Substitutions in a minibinder against the copper resistance protein CopC

The target was the copper resistance protein CopC from Alphaproteobacteria.

Target sequence: MRRILLALTLVASLSAPVLAHPKLLSASPAADATVTTAPRTLVLNFSETLLAPMSGAELTMIMPGMAAHVIPTKTSVGADGRSLVLTLAAPLPRGQYQVAWHVVSADTHRVTGSYKIQVG

Starting binder sequence: SIRQAIQRFHMIYNQAMPEEERREFEEFERRYESGELSDEEAERILRRFRRKGRRAYREVYGEEALRRAAAEEAQ

In silico complex, binder last:
């Protein structure tokens, strides 16, 4: 009786947390923000450690009625292992941009998402 | 149309240009949108900006990236 109850309690206590899926916690510039200073770096912060070879983001300039243009960036996982850092070769001019990201957490969960920013 | 060509230049090349050239292009955009420039005048001006934009893009992103950008603009 006591051994069975302890086993059930331990199993329940060892249940994987619901937060195993990586989530975008914050971004710089903030998701859906309008900024007046042209950024040279975009940072996306996640809830889980990322697998660098499987994680990345793409930056596109968007304009209604026009095909989007991909802005070349260098993308890396930050030193904390939980962020994507997009490094720009030049500051972003005024316009609307979409950040499309895809991440794989160290425990192999795959998540994608996107957000927009406005410069100027 | 010249309007679409100006918008496509903005999307592709403006971000690679030095700040002074970027401001000059944006002033050109403003003059065209306000009706100060005919389509013919705007085409001549845009041709000059294309040379500047392609040079700047090459300097910032390199030759391979420029080839892809130029192909994109021609579409």
């Amino acid at each position: 009786m006591r051994r069975i109850l302890l086993a059930l309690t331990l199993v329940a206590s060892l249940s994987a947390p619901v937060l195993a899926h990586p989530k975008l916690l914050s971004a710089s510039p903030a998701a859906d923000a309008t900024v007046t200073t042209a950024p040279r770096t975009l940072v996306l912060n996640f809830s889980e450690t990322l697998l660098a070879p499987m994680s990345g983001a793409e930056l596109t300039m968007i304009m209604p009625g026009m095909a989007a243009h991909v802005i070349p960036t260098k993308t890396s996982v930050g030193a904390d292992g939980r962020s994507l850092v997009l490094t720009l070769a030049a500051p972003l001019p005024r316009g609307q941009y979409q950040v499309a990201w895809h991440v794989v957490s160290a425990d192999t969960h795959r998540v994608t998402g996107s957000y927009k920013i406005q410069v100027g | 149309s010249i309007r679409q060509a100006i918008q496509r230049f903005h999307m592709i090349y403006n971000q690679a240009m030095p700040e002074e050239e970027r401001r000059e292009f944006e002033e050109f955009e403003r003059r065209y949108e306000s009706g100060e420039l005919s389509d013919e005048e705007a085409e001549r001006i845009l041709r000059r900006f294309r040379r500047k934009g392609r040079r700047a893009y090459r300097e910032v992103y390199g030759e391979e990236a420029l080839r892809r950008a130029a192909a994109e603009e021609a579409q």

No experimental measurements were used, so all structures and binding effects described here are computational predictions.

The first design combined His10Trp, Glu26Gln and Tyr57Lys, one in each of the binder's first three helices. The old residues made only glancing contacts: His10 with target Met61 and Arg94, Glu26 with target Arg94, and Tyr57 with target His69 and Pro72. By the score, this design was far inferior to its parent, the starting binder, and it could not be placed on the target with confidence. A bulky tryptophan, a lost negative charge near an arginine, or a lysine in place of a ring could each have been responsible.

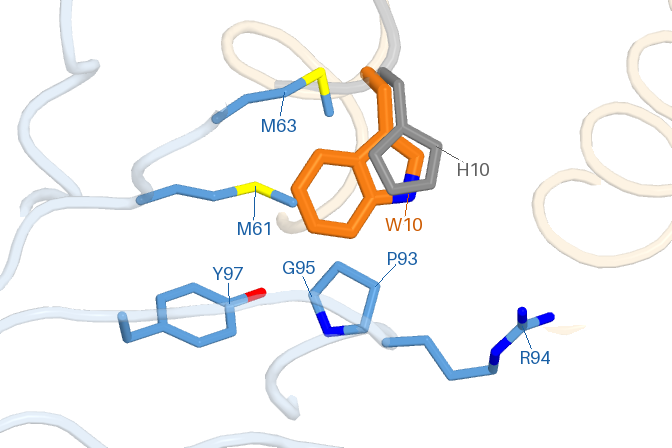
His10Trp laid onto the parent's pose near target Met61, Pro93 and Arg94, with the old side chain gray, the new one orange and target residues blue. Dashes in these pictures mark polar contacts in a single prediction; the text goes by what most predictions agree on, which may be fewer bonds.

The next design carried Ile12Gln, Gln15Ser and Tyr57Ala. In the binder's first helix, Ile12 rested against target His69 and Gln15 against target Ile71 and Pro93, while Tyr57 grazed target His69 and Pro72. The result was far inferior, with no reliable binding pose. One side chain had become polar and two had become shorter, so together they probably left too little nonpolar surface to cover this part of the target.

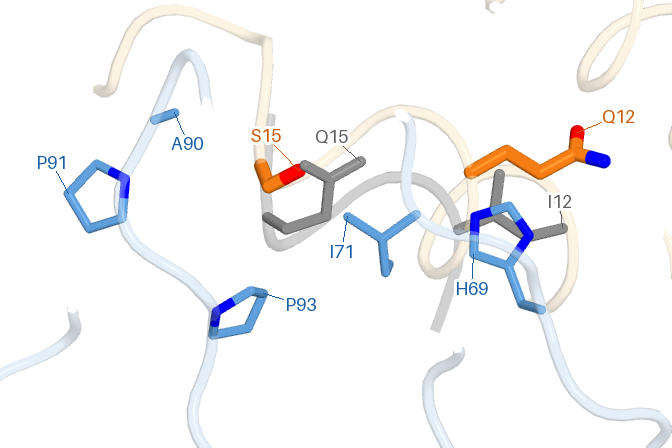
Gln15Ser and Ile12Gln near target His69, Ile71 and Pro93.

Arg22Glu and Tyr61Gln were then made together. Binder Arg22, in the second helix, lay at the fringe of target Pro91 and Pro93, and binder Tyr61, in the third, packed against target Pro72 and Ala89. The score put this pair far below the parent, and the complex was left uncertain. Aromatic rings stack well on proline, which makes the loss of the tyrosine a plausible cause, although the charge reversal may also have mattered.

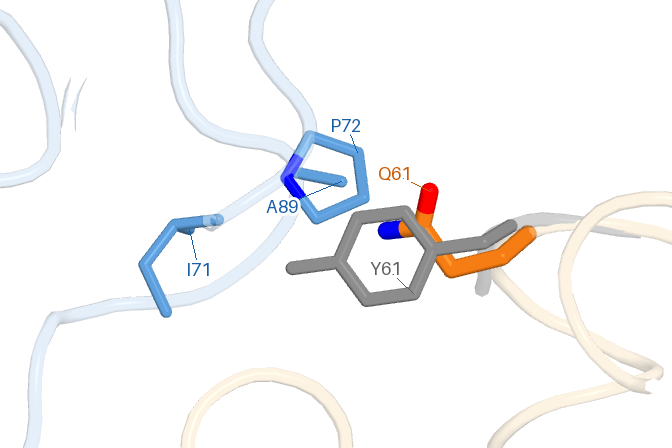
Tyr61Gln laid onto the parent's pose near target Ile71, Pro72 and Ala89.

Gln7Glu and Ile12Pro both altered the binder's first helix, where Gln7 lay against target Met63 and Met66 and Ile12 against target His69. This design proved far inferior and yielded no trustworthy pose. Proline lacks the backbone hydrogen that a helix needs, and a charged glutamate is a poor neighbor for two methionines, so either could have disrupted the interface.

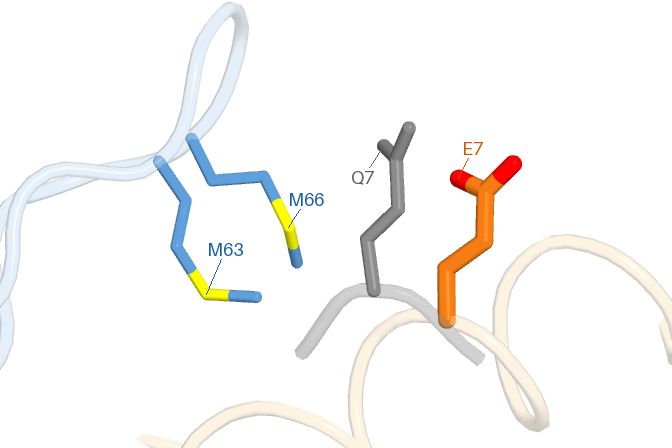
Gln7Glu near target Met63 and Met66.

Another design paired Ile12Val with Val60Trp. Binder Ile12 touched target His69, and binder Val60, in the third helix, touched target Ala89. It was inferior by the score, and its position on the target was unresolved. Tryptophan may have been too large for the space beside Ala89, though this design alone could not separate the two substitutions.

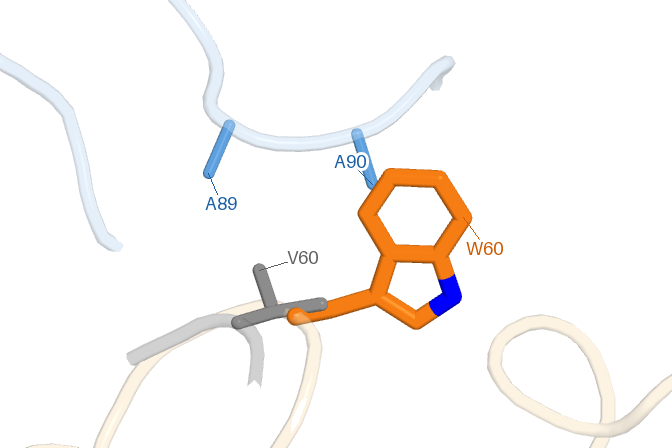
Val60Trp near target Ala89 and Ala90.

Ile12Val was next made alone, removing one carbon from the binder side chain that met target His69. This design was superior by the score and became the parent. Val12 still packed against His69, binder Tyr57 now did so too, and binder Glu72, already hydrogen-bonded to that histidine, added a bond to the backbone of target Val70. The slight trimming may have let neighboring side chains settle around the ring. It also pointed to Trp60 as the likely liability in the preceding pair.

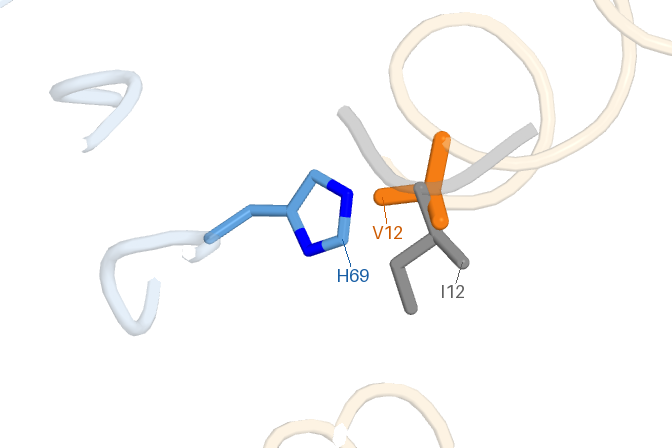
Ile12Val beside target His69.

On this parent, Met11Ala and Glu72Asp shortened two interface side chains. Binder Met11 packed against target Met61 and Met63, while Glu72, in the fourth helix, lay against target His69 and hydrogen-bonded to it and to the Val70 backbone. The outcome was far inferior, and no dependable pose emerged. Alanine presumably could not fill the space among the methionines, and aspartate may have fallen short of its partners despite keeping the charge.

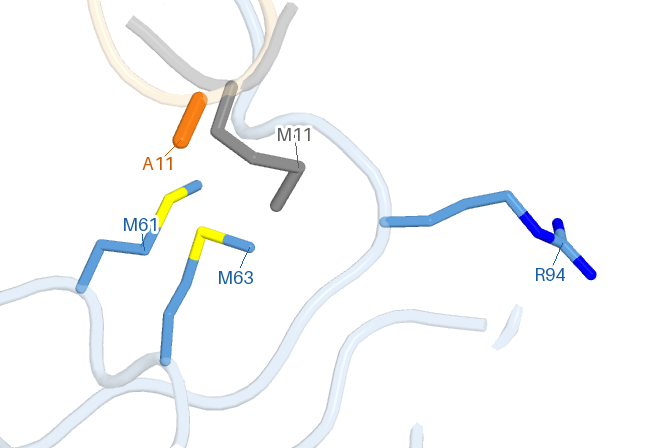
Met11Ala near target Met61, Met63 and Arg94.

Val12Tyr, Phe28Leu and Glu29Gln followed. Binder Val12 contacted target His69, whereas Phe28 and Glu29, in the second helix, had no consistent contact with the target. By the score, the design fell far below the parent, and its docking was uncertain. The tyrosine could have crowded the histidine, or the other substitutions could have disturbed the binder's own fold.

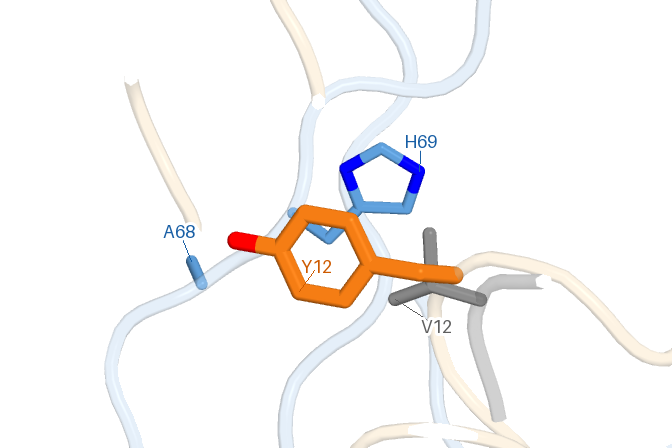
Val12Tyr near target Ala68 and His69.

Tyr57Ile and Ala69Thr changed two more binder residues around target His69. Tyr57 packed against it, and Ala69, in the fourth helix, only brushed it. This design was far inferior as well, again without a credible pose. Isoleucine offers no flat ring to lay against a histidine, and threonine is less suited to a helix than alanine. Every design that replaced Tyr57 had fared badly, but each had also carried other substitutions.

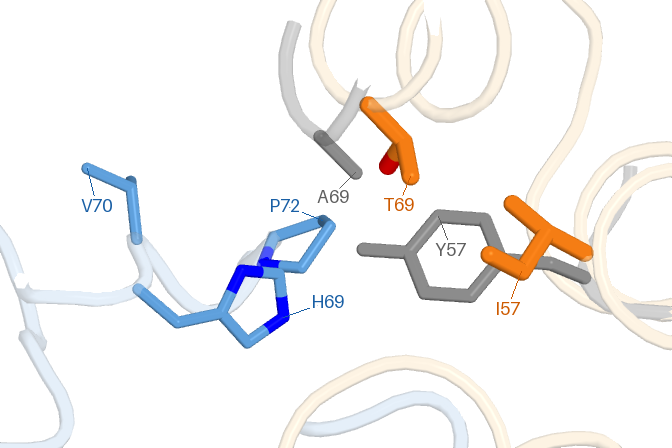
Tyr57Ile and Ala69Thr laid onto the parent's pose near target His69, Val70 and Pro72.

Gln7Met and His10Tyr were introduced together in the binder's first helix. In this parent, Gln7 touched target Met66 and His10 had no lasting target contact. The score rated the pair superior, and both were carried forward. Met7 packed against target Met63 and Met66, while Tyr10 packed against target Met61 and Pro93 and hydrogen-bonded to the backbone of Arg94. Binder Gln4 and Arg8 also gained contacts, with target Met66 and Ala67 respectively. A flexible nonpolar chain suits a methionine-rich loop, and tyrosine can cover nonpolar surface while offering a hydroxyl, so either or both may have helped.

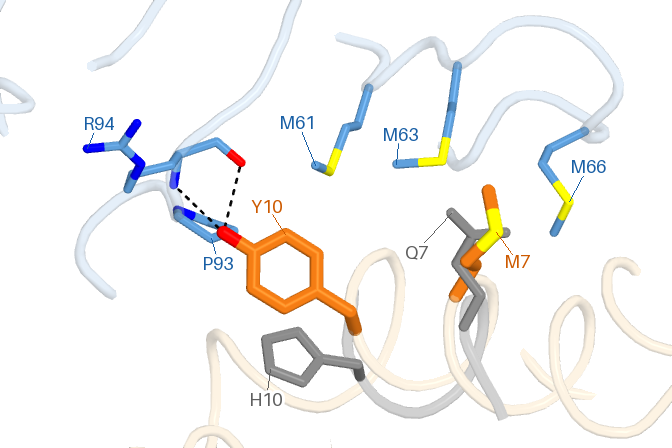
His10Tyr and Gln7Met among target Met61, Met63, Met66, Pro93 and Arg94.

Glu72Ala removed the binder side chain that packed against target His69 and hydrogen-bonded to both it and the Val70 backbone. The design was far inferior to the parent. Ala72 scarcely reached the histidine, and the contacts of binder Tyr57 with target His69 and binder Gln4 with target Met66 disappeared. Binder Gln15 gained packing and a backbone hydrogen bond at target Ala90, but this did not compensate. The glutamate appeared to be an important polar anchor.

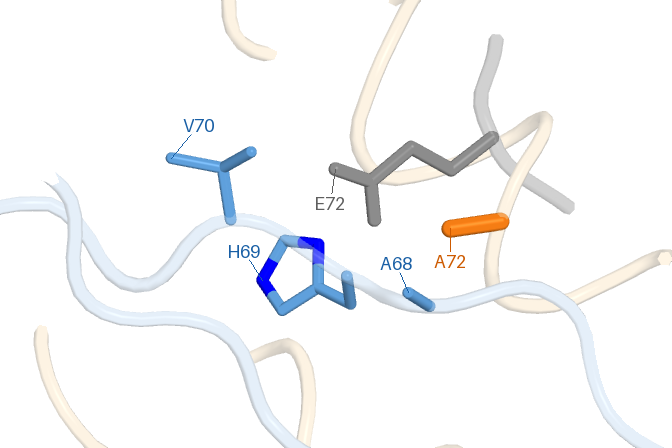
Glu72Ala near target Ala68, His69 and Val70.

Arg48Glu reversed a charge in the binder's third helix, at a position with no regular target contact. The score was essentially unchanged, and the parent was kept. Glu48 also stayed clear of the target, while binder Tyr57 gained a contact with target Pro72 and binder Gln4 lost its contact with target Met66. The charge at this site seemed to matter little.

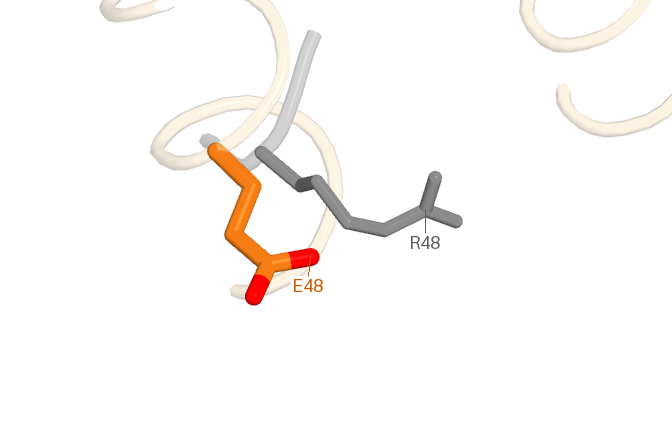
Arg48Glu, with no target residue close enough to be drawn.

Asn14Leu replaced a residue in the binder's first helix that likewise made no persistent contact with the target. This design came out superior and became the parent. Leu14 made no steady contact either, so the contacts did not explain the gain. Leucine favors a helix much more than asparagine does, and it may have stabilized the segment that presents binder residues 7 to 15.

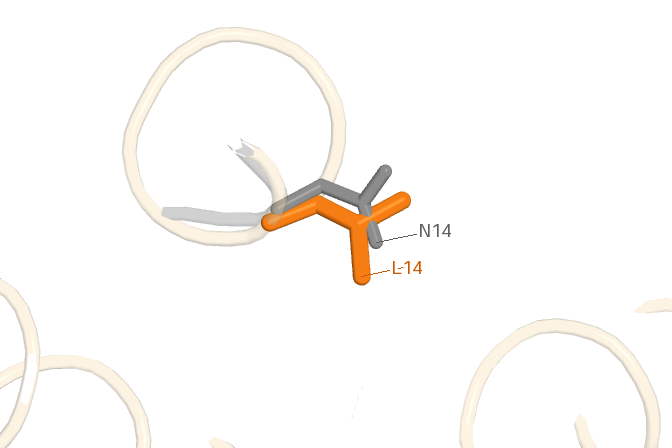
Asn14Leu, with no target residue near enough to appear.

Ile2Met altered the start of the same helix, where Ile2 had no stable target contact. The design was about level with the parent by the score and was not adopted. Met2 remained off the interface. Binder Gln15 gained contacts with target Ala90 and Leu92, while binder Gln4 and Tyr57 lost their packing and Glu72 lost its bond to the target Val70 backbone. Such peripheral contacts could evidently shift with little net effect.

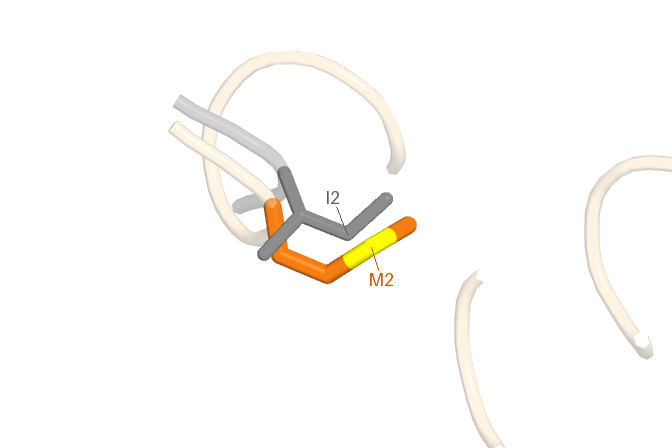
Ile2Met, with no target residue within drawing range.

Val12Tyr was then made on its own, putting an aromatic ring where the binder's valine met target His69. The score judged it far inferior. Tyr12 still touched the histidine, but binder Arg8 lost its packing and backbone hydrogen bond with target Ala67, and binder Gln4 lost target Met66. The large ring probably pushed the helix away from this loop, and it may also have contributed to the earlier result with Phe28Leu and Glu29Gln.

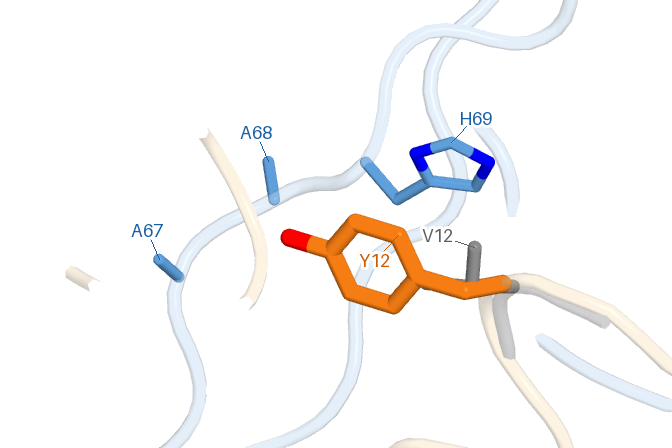
Val12Tyr near target Ala67, Ala68 and His69.

The next design combined Val12Leu, Ala56Tyr and Ala69Val. Binder Val12 packed against target His69, Ala69 lightly touched it, and Ala56, in the third helix, had no consistent target contact. This combination was superior by the score, and all three substitutions passed into the new parent. Leu12 kept the histidine contact, Val69 still only skimmed it, and Tyr56 stayed off the interface. Binder Leu14 now reached target Pro93, and binder Gln15 packed against target Ala90 and hydrogen-bonded to its backbone. The Gln4 and Tyr57 contacts were lost, as was the bond from Glu72 to the target Val70 backbone. The binder may have settled slightly differently, but no single substitution could be credited. Since leucine is as large as the original isoleucine, shape probably mattered at position 12 as well as size.

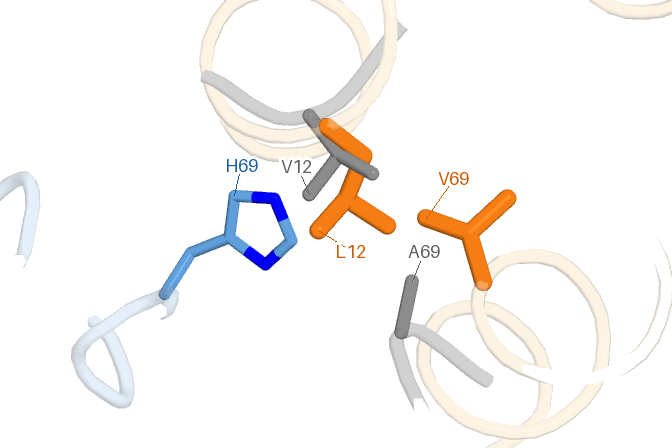
Val12Leu and Ala69Val around target His69.

Glu72Gln removed the charge but kept the length of the binder side chain that packed against and hydrogen-bonded to target His69. By the score, it was far inferior to the parent. Yet Gln72 preserved both interactions and added a hydrogen bond to the backbone of target Ala68, and binder Met11 gained a contact with His69. The contacts therefore did not account for the decline. Taken with the alanine and aspartate designs, it suggested that the site needed both a negative charge and glutamate's reach, perhaps because a carboxylate pairs more favorably with histidine than an amide does.

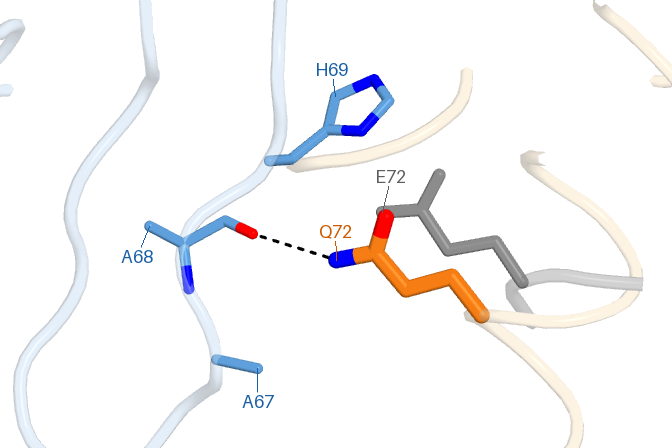
Glu72Gln near target Ala67, Ala68 and His69.

Arg8Ile, Met11Glu and Leu12Gln changed the middle of the binder's first helix. Arg8 packed against target Met66 and hydrogen-bonded to the Ala67 backbone, Met11 nestled among target Met61, Met63, Met66 and Ala68, and Leu12 lay against target His69. This design was far inferior, and no convincing pose was found. Burying a charge among methionines was probably costly, although losing the arginine's hydrogen bond and making position 12 polar may have added to the damage.

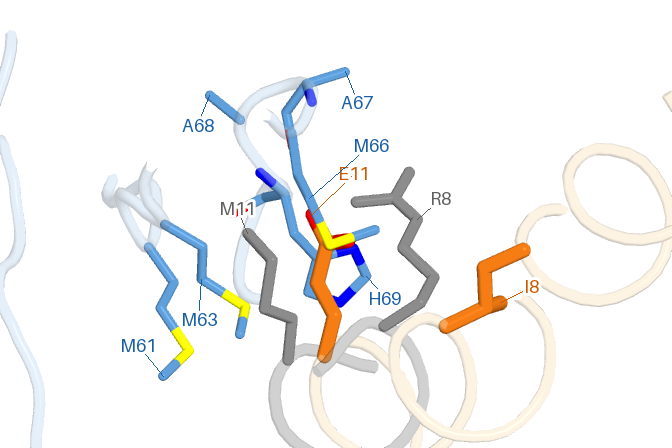
Met11Glu and Arg8Ile near target Met61, Met63, Met66, Ala67, Ala68 and His69.

The best design overall was the one that introduced Val12Leu, Ala56Tyr and Ala69Val. Relative to the starting binder, it carried Gln7Met, His10Tyr, Ile12Leu, Asn14Leu, Ala56Tyr and Ala69Val. It was far superior to the start by the score, and its interface was predicted with confidence.

Final binder sequence: SIRQAIMRFYMLYLQAMPEEERREFEEFERRYESGELSDEEAERILRRFRRKGRRYYREVYGEEALRRVAAEEAQ

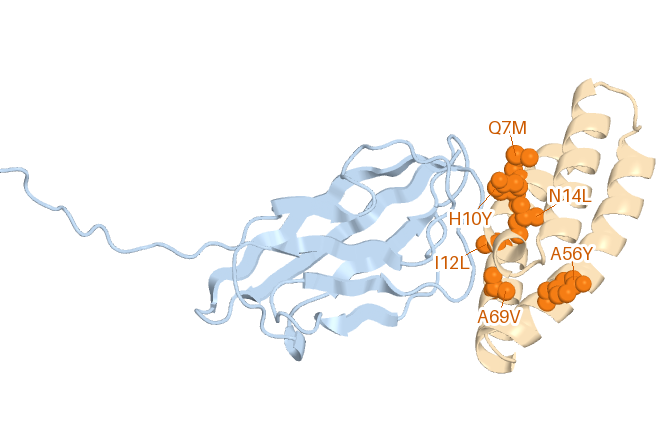
The whole final complex, with the target pale blue, the binder pale orange and the side chains that differ from the start as orange spheres.

For this mostly loop-formed site on CopC, the predictions favored a helix that laid nonpolar side chains across target Met61, Met63 and Met66. Binder Met7 and Met11 served this role, with Tyr10 spanning target Met61 and Pro93 and bonding to the Arg94 backbone. At target His69, they favored a modest aliphatic residue at binder position 12, valine or leucine, together with glutamate at position 72. Leucine was preferred to asparagine at binder position 14. Around the edge, binder Arg8, Gln15 and Arg22 hydrogen-bonded to the backbones of target Ala67, Ala90 and Pro91, and binder Tyr61 covered target Pro72 and Ala89.

The predictions most clearly disfavored tyrosine at binder position 12 and the replacement of Glu72, even by glutamine. Combined substitutions also argued, less directly, against acidic residues facing the methionines, shortening Met11, proline or glutamine at position 12, tryptophan at position 60, and removing the aromatic rings at binder positions 57 and 61.